# Side-chain changes in a minibinder against elongation factor P

The target is bacterial elongation factor P: MPTITTSDFKKGVALLWKNEPFVITDFQKVNPGKGTAFTRTKIKNCQTGKVLEITFKSGEQVETADLQKKRAQYLYEEPDNYNFMEQDSYEQVSIPKDVIGEQGKFLKEDLEVYVLYYNSNPISIDLPPKATYKVTEAPDAVRGDTSTTATKYITLENGLQIQAPLFIKEGDAVRVNTETGEYVERTTDG

The starting binder is: MRPHSIIKNLSRRDRRLLRRLRRELRRIDRAGGNDVEAAARELRKVGQATDSSSVRFLAHFLIRFARVEGEPISALAEVVLRNLNN

Modelled complex:
């Protein structure tokens, strides 16, 4: 792996720290009147999300990590993995379900994601913050409900169930927050 | 647009699935109207019937290629033929 020095630091630069991939999220160069200049750096583990604060001496060499982020589309599910197609290469990317975790419930055919690779291995995906789904089941409003803000469970095209306003009906399109799983709004997009 | 890589080492069963698929795609193409959804249904049948991850991926790749990239059904059949001839 090539090395860089603190003069090369920028947000988003990938570092190898104790044999694990990290990305710089923040840094500050400090030039004290006495003593050696240094850089206070916040780095985030690409696999665990843990944030560390490390101080590097000015000019200290740090090994880089081979990280790449590529656009892909979700295609289909298998028992142990989710399968994607990379946008530019058209190559298959199979990602284990335990890597995808809870994000898997938001996947639908052709959903665009970014896949983060470390040494050519997929280690995470980024979902769009919000995604649009067709409603496939939306029961009529609950009889006897007195709440003006009452919600009901609806089923989306990918099988996900969420709570939504009573006015949502089958065939509607809804936007969902992929970080919280919450209904955001009805859209005109089919 | 780059096509999917040619699948090596097709099983006898998968060759049979792909030969039938090519025949159906050609029938759909000859009927005219560029019936992408009919083609997609035949491709899904192959994806469901095969035990090969590569063949399953090819089927889904071709569905996307027809629906999103607008490739004609004859081009899908040509990709299938290239895999049969390998």
């Amino acid at each position: 792996m090539p090395t860089i020095t603190t003069s090369d630091f920028k947000k988003g630069v990938a570092l190898l720290w104790k044999n694990e991939p990290f990305v710089i999220t923040d840094f500050q160069k400090v030039n004290p009147g006495k003593g050696t200049a240094f850089t206070r750096t916040k780095i985030k583990n690409c696999q665990t999300g843990k944030v560390l604060e490390i101080t590097f001496k000015s000019g200290e060499q740090v090994e880089t990590a081979d990280l790449q982020k590529k656009r892909a589309q979700y295609l289909y599910e298998e028992p142990d993995n989710y399968n994607f197609m990379e946008q530019d290469s058209y190559e298959q990317v199979s990602i284990p379900k335990d890597v995808i975790g809870e994000q898997g419930k938001f996947l639908k055919e052709d959903l665009e994601v970014y896949v983060l690779y470390y040494n050519s291995n997929p280690i995470s995906i980024d979902l769009p913050p919000k995604a649009t789904y067709k409603v496939t089941e939306a029961p009529d409003a609950v009889r006897g409900d007195t709440s003006t803000t009452a919600t009901k469970y609806i089923t989306l095209e990918n099988g996900l169930q969420i709570q939504a306003p009573l006015f949502i009906k089958e065939g509607d399109a809804v936007r969902v927050n992929t970080e919280t799983g919450e209904y955001v709004e009805r859209t005109t997009d089919g | 647009m780059r096509p999917h890589s040619i699948i090596k080492n097709l099983s006898r069963r998968d060759r049979r699935l792909l030969r039938r698929l090519r025949r159906e795609l050609r029938r759909i193409d000859r009927a005219g109207g560029n019936d992408v959804e009919a083609a997609a249904r035949e491709l899904r049948k192959v994806g469901q019937a095969t035990d090969s991850s590569s063949v399953r991926f090819l089927a889904h790749f071709l569905i996307r290629f027809a629906r999103v990239e607008g490739e004609p059904i004859s081009a899908l059949a040509e990709v299938v033929l290239r895999n049969l001839n390998n």

None of these binders has been made or tested; their structures and binding outcomes are all computed.

1. Does S5R+F57Q reduce binding to the target? Prediction: yes, greatly. Binder F57, in helix 3, lies against target strand residues L75, M85, E91 and Q92, while loop position 5 makes no lasting contact. The candidate has no reliable bound structure, plausibly because polar glutamine cannot replace the ring. The starting design remains the current lead.

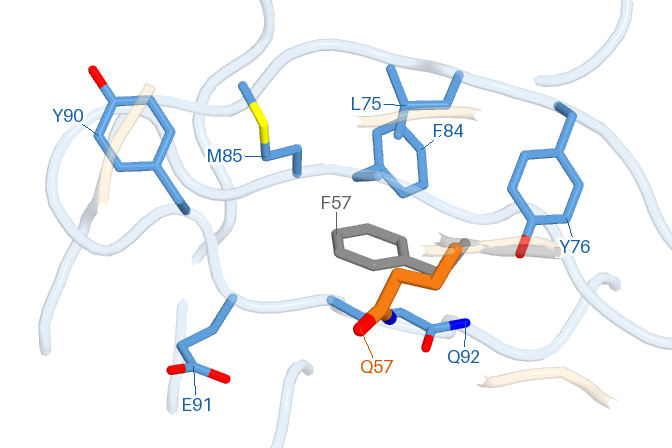
F57Q overlaid on the starting pose, with the old side chain gray, the new one orange, and target residues including L75, M85 and Q92 blue. Throughout, dashed lines are the polar contacts of just the one model drawn; the discussion ignores those that don't recur across predictions.

2. What happens to binding if we go with F57Y+E69L? Prediction: it is roughly unchanged. Binder Y57 still meets target L75 and Q92, and hydrogen-bonds to the backbone of Y90 and Q92. Binder L69 replaces F65 against target Y90, and binder S53 loses its hydrogen bond to target Q92. Gains and losses may cancel, and neither change is kept.

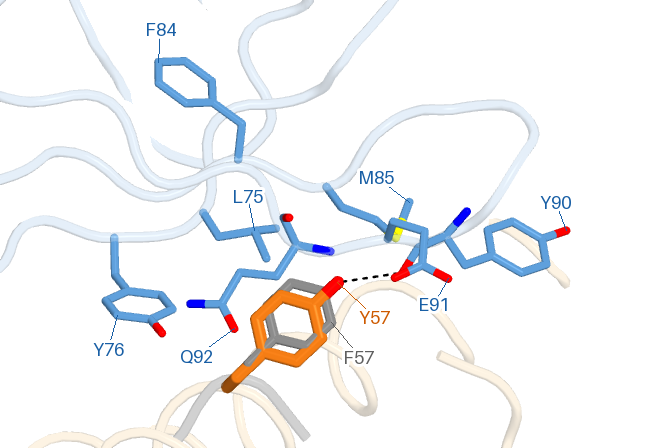
F57Y beside target L75, Y90 and Q92.

3. Does F61A+E69Q bring about stronger binding than that of the current lead? Prediction: yes, much stronger. Binder F61 rests on target M85 and Y90, whereas alanine only grazes L75 and M85. Binder Q69 brushes target Y90, and binder R64 gains contact with target L75. Removing a bulky ring may let the helix settle better, though neither change is tested alone. This becomes the current lead.

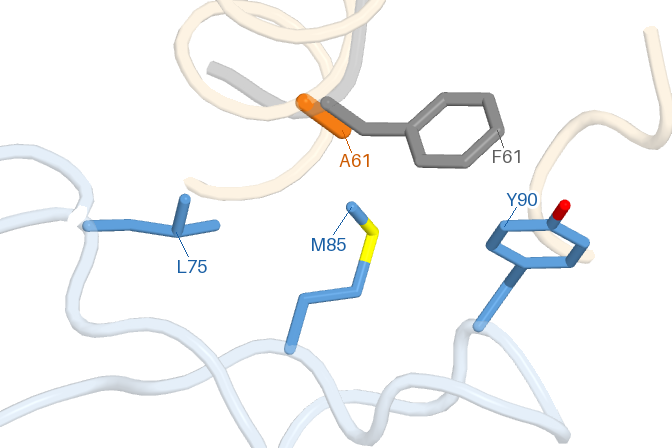
F61A beside target L75, M85 and Y90.

4. Does F57I+R64N impair binding? Prediction: yes, severely. In the current lead, binder R64 lies along target Q73, L75 and M85, hydrogen-bonding to Q73 and forming a salt bridge with D110. No convincing complex emerges. Asparagine is probably too short and polar for that patch, and isoleucine lacks the flat face of binder F57.

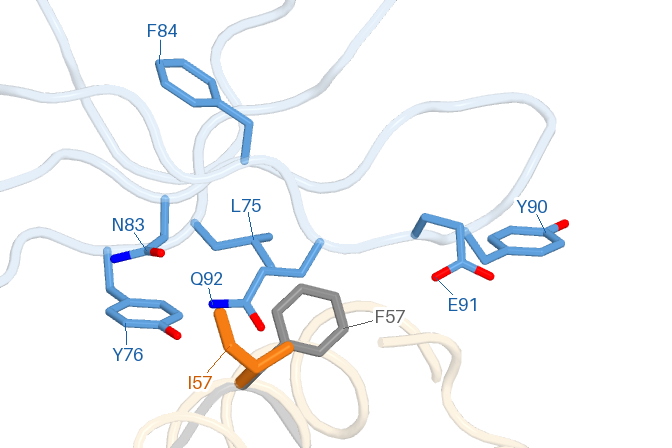
F57I overlaid on the lead's pose, near target L75, Y76 and Q92.

5. What is our best estimate: does R56V+I63K+R64Q+F65R strengthen, weaken or preserve binding? Prediction: it weakens it greatly. The binder gives up the arginines that pair with target E78 and D110, and the ring covering target M85 and Y90; binder I63 only skims target E109. With no dependable pose, we cannot divide the blame.

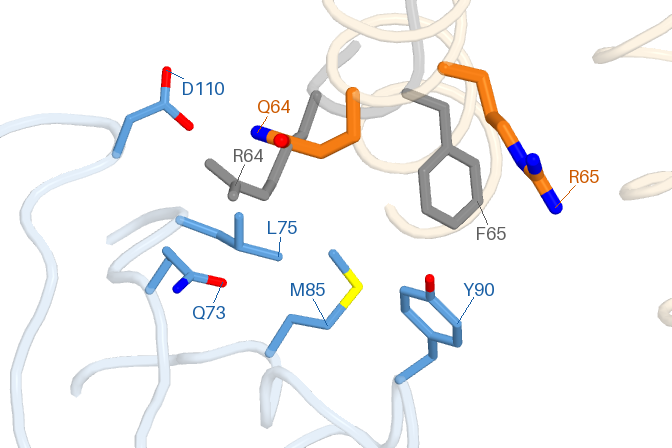
R64Q+F65R overlaid on the lead's pose, near target M85, Y90 and D110.

6. Does F57V+H60F reduce binding? Prediction: yes, sharply. Binder F57 and H60, a helical turn apart, both press on target L75 and Y76. The candidate cannot be placed with confidence. Valine may leave that surface underfilled, while the effect of the new phenylalanine cannot be separated out.

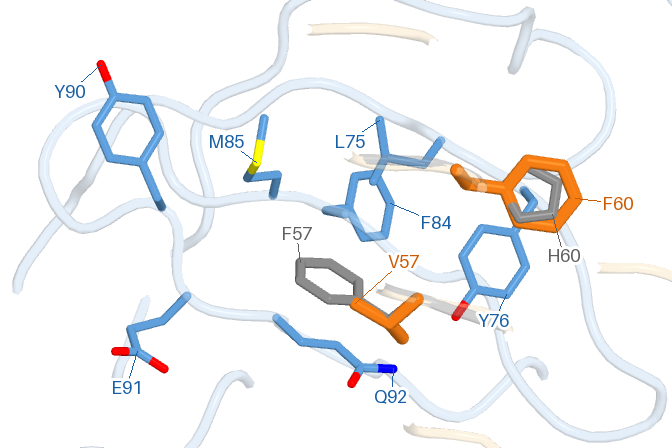
F57V+H60F overlaid on the lead's pose, near target L75, Y76 and M85.

7. What happens to binding with R44K+F65Q? Prediction: very little. Binder position 44 goes from a salt bridge with target E109 to a glancing contact, and glutamine hardly reaches target M85 and Y90. Binder R64 gains packing against target D110 but loses its hydrogen bond to Q73. The lost contacts seem dispensable here, and the current lead stays.

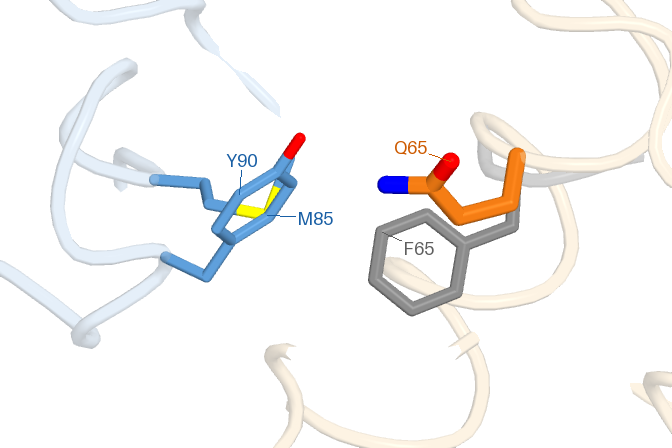
F65Q beside target M85 and Y90.

8. Does S53D+F57H give stronger binding than the current lead? Prediction: no, far weaker. Binder S53 lightly touches target Y76, E78 and Q92, so aspartate could be repelled by E78. Histidine is smaller and more polar than binder F57 and may cover target L75 and M85 poorly. No trustworthy structure is available to check either idea.

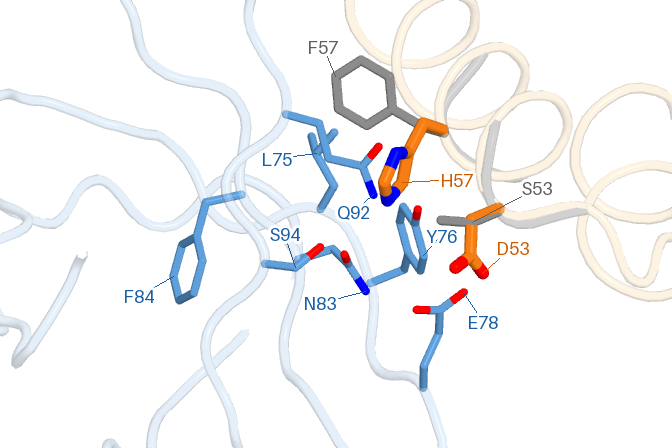
S53D+F57H overlaid on the lead's pose, near target L75, E78 and Q92.

9. Does F57K+H60R impair binding? Prediction: yes, badly. Two binder rings on target L75 and Y76 become flexible, charged chains, and no clear binding mode remains. Burying charge on this largely nonpolar patch is likely to be costly.

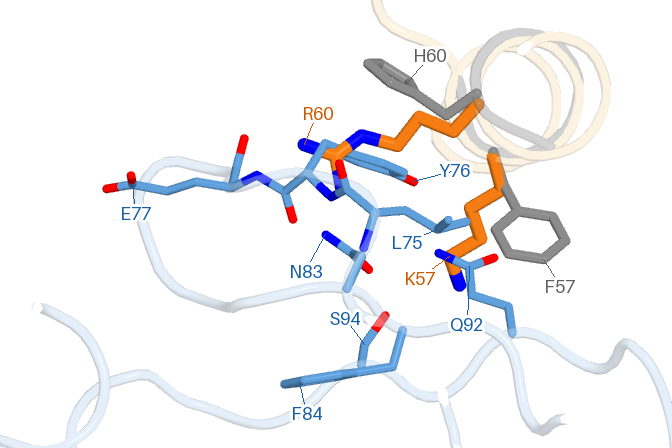
F57K+H60R overlaid on the lead's pose, near target L75, Y76 and Q92.

10. Would you expect F57M+H60F+A61I+R64Y to strengthen, weaken or preserve binding? Prediction: it weakens it greatly. All four binder positions border target L75 in the current lead, and the candidate finds no settled placement. Hydrophobic character alone seems insufficient; shape probably matters too, including the renewed bulk at binder position 61.

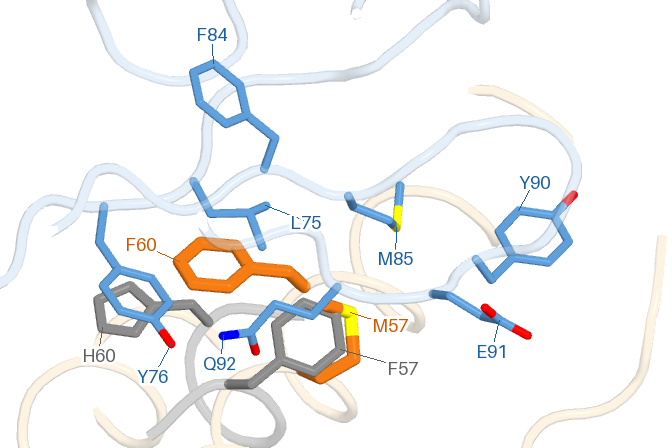
F57M+H60F beside target L75, Y76 and M85.

11. Does R56I+R67K reduce binding? Prediction: yes, by a wide margin. Binder R56 leans on target Y76 and pairs with E78, while binder R67 pairs with target E109. The candidate has no reliable pose. Lysine keeps its charge and isoleucine does not, making R56I the likelier cause, though that is unproven.

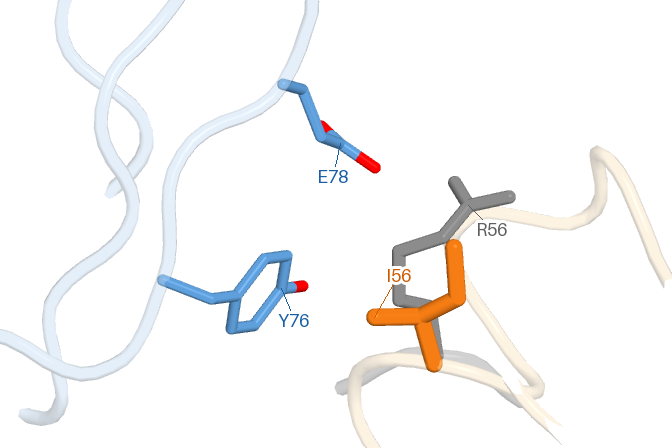
R56I overlaid on the lead's pose, near target Y76 and E78.

12. What happens if we go with S54D+H60Y+A61F+F65W? Prediction: binding gets much weaker. Binder position 54 stays out of contact, and Y60 meets target L75 and Y76 as histidine does. The restored binder F61 takes up target M85 and Y90, while binder W65 loses them. The two large rings may be competing for one patch.

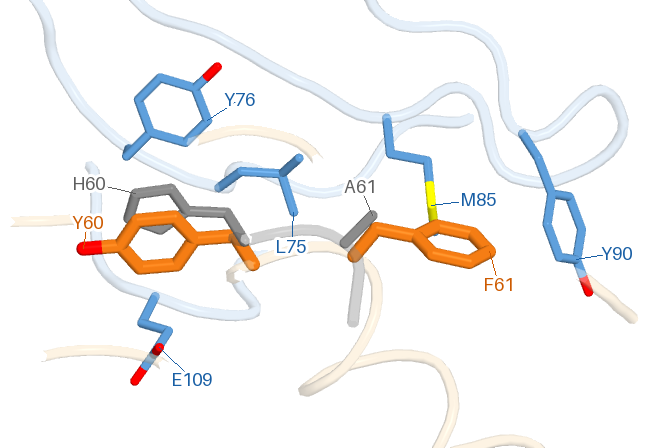
H60Y+A61F beside target L75, Y76, M85 and Y90.

13. Does Q48R+S53P+F57R+H60R bring about stronger binding? Prediction: no, binding weakens drastically. Binder Q48 and S53 have little or no contact to lose, but charges again replace the rings on target L75 and Y76, and proline may disturb helix 3. Either could explain the absence of a convincing complex.

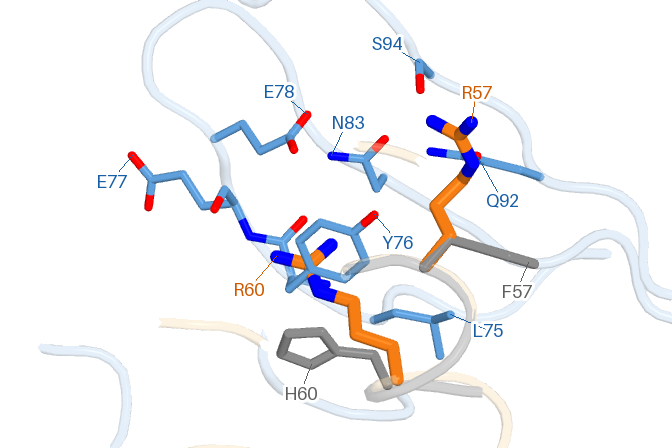
F57R+H60R overlaid on the lead's pose, near target L75, Y76 and E78.

14. Does S5M+R64I impair binding? Prediction: no, it improves it. Binder I64 sits against target Q73, L75, M85 and D110 without arginine's hydrogen bond or salt bridge, and binder M5 makes no lasting contact. Binder R67 now pairs with target D110 and binder I63 meets target E109, although binder F57 loses a backbone hydrogen bond with target Y76. Nonpolar packing appears sufficient at position 64, perhaps because a neighbor supplies the charge. This becomes the current lead.

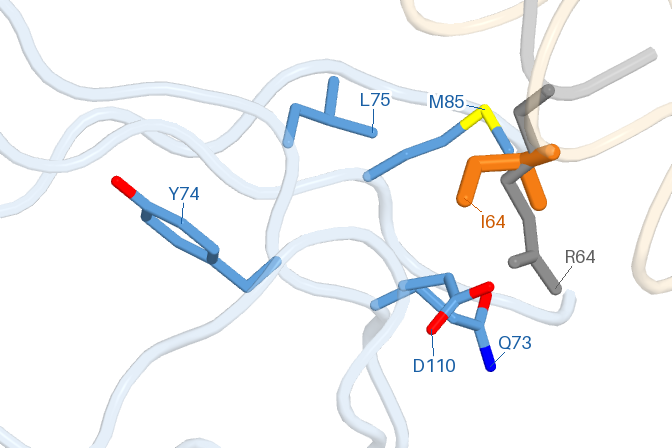
R64I beside target Q73, L75, M85 and D110.

15. By our best estimate, does M5S+R44E strengthen, weaken or preserve binding? Prediction: it weakens it greatly. Binder position 5 has no stable contact either way, but E44 puts a negative charge beside target E109 in place of a salt bridge. The new contacts of binder I63 and R67 also disappear. Repulsion is the likely explanation.

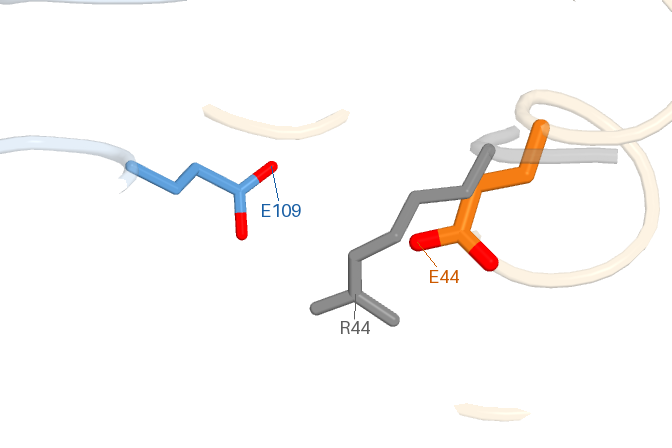
R44E beside target E109.

16. Does R2P+R44K+I64F+Q69R reduce binding? Prediction: no, it increases it. Binder P2 rests on target Y90, which R2 only brushes, and binder K44 keeps the salt bridge to target E109. Binder F64 covers the same residues as isoleucine, and R69 grazes target Q87 and Y90. Binder R56 gains packing on target E78, while binder I63 loses it on target E109. Proline and the larger ring may fit more snugly, but no change is isolated. All four enter the current lead.

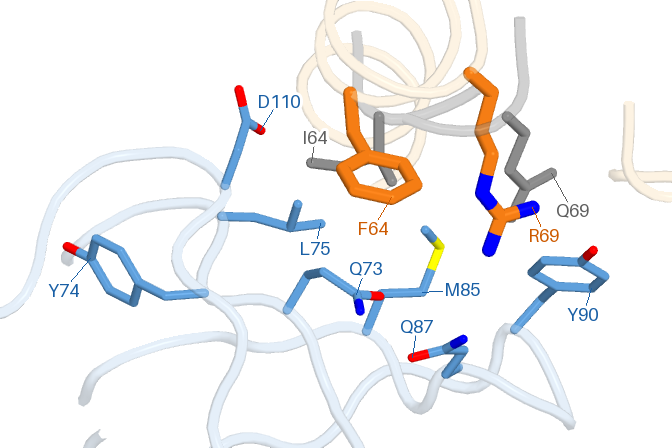
I64F+Q69R beside target L75, M85, Q87 and Y90.

17. What happens to binding with K44R+F65N? Prediction: it gets weaker. Binder R44 still pairs with target E109, but asparagine scarcely reaches target M85 and Y90. Binder R69 gains contact with Y90, while binder R56 loses packing on target E78 and binder R67 its bridge to target D110. Since glutamine at position 65 is tolerated in candidate 7, these wider shifts may matter as much as the missing ring.

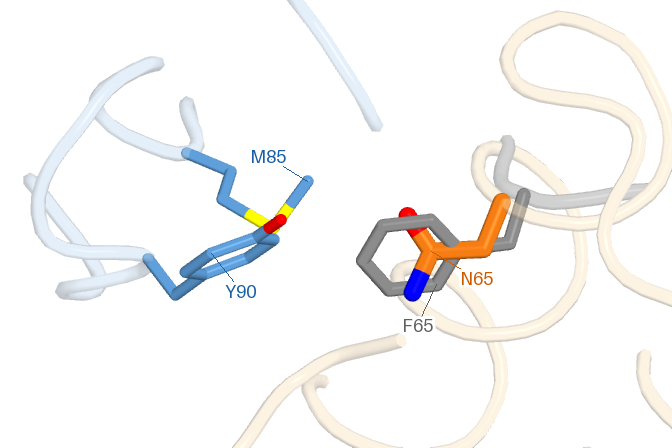
F65N beside target M85 and Y90.

18. Does P2V+M5Y+F57S+F65V give stronger binding than the current lead? Prediction: no, far weaker. Binder P2, F65 and, marginally, M5 touch target Y90, while binder F57 covers target L75, M85 and Q92. No dependable complex emerges, plausibly because serine and valine are too small to replace the two rings.

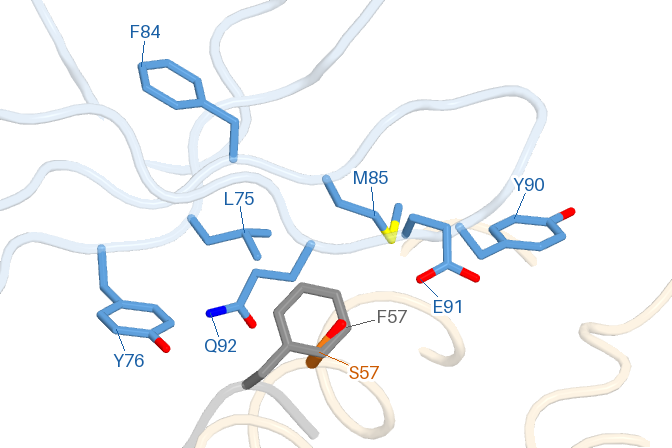
F57S beside target L75, M85 and Q92.

The best design is candidate 16, which carries R2P+S5M+R44K+F61A+R64F+E69R and is predicted to bind far better than the start: MPPHMIIKNLSRRDRRLLRRLRRELRRIDRAGGNDVEAAARELKKVGQATDSSSVRFLAHALIFFARVRGEPISALAEVVLRNLNN

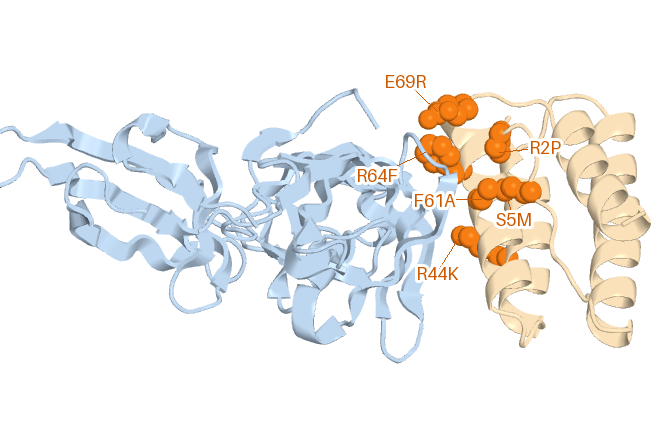
The final complex, with the target pale blue, the binder pale orange and side chains that differ from the start as orange spheres.

So what does this target want? The predictions favor a helix that lays rings across target L75, Y76, M85 and Y90. Binder position 57 takes phenylalanine or tyrosine; every candidate with anything else there fares far worse, though always alongside other changes. They also favor keeping binder H60, with small alanine at 61, isoleucine or phenylalanine at 64 and, less strictly, phenylalanine at 65. Proline at binder position 2 adds contact with target Y90.

Around this core, the predictions favor positive charge: binder R56 facing target E78, lysine or arginine at binder 44 facing target E109, and binder R67 facing target E109 and D110. They argue against an acid at binder position 44, bulk at 61, and small, aliphatic or charged replacements at 57.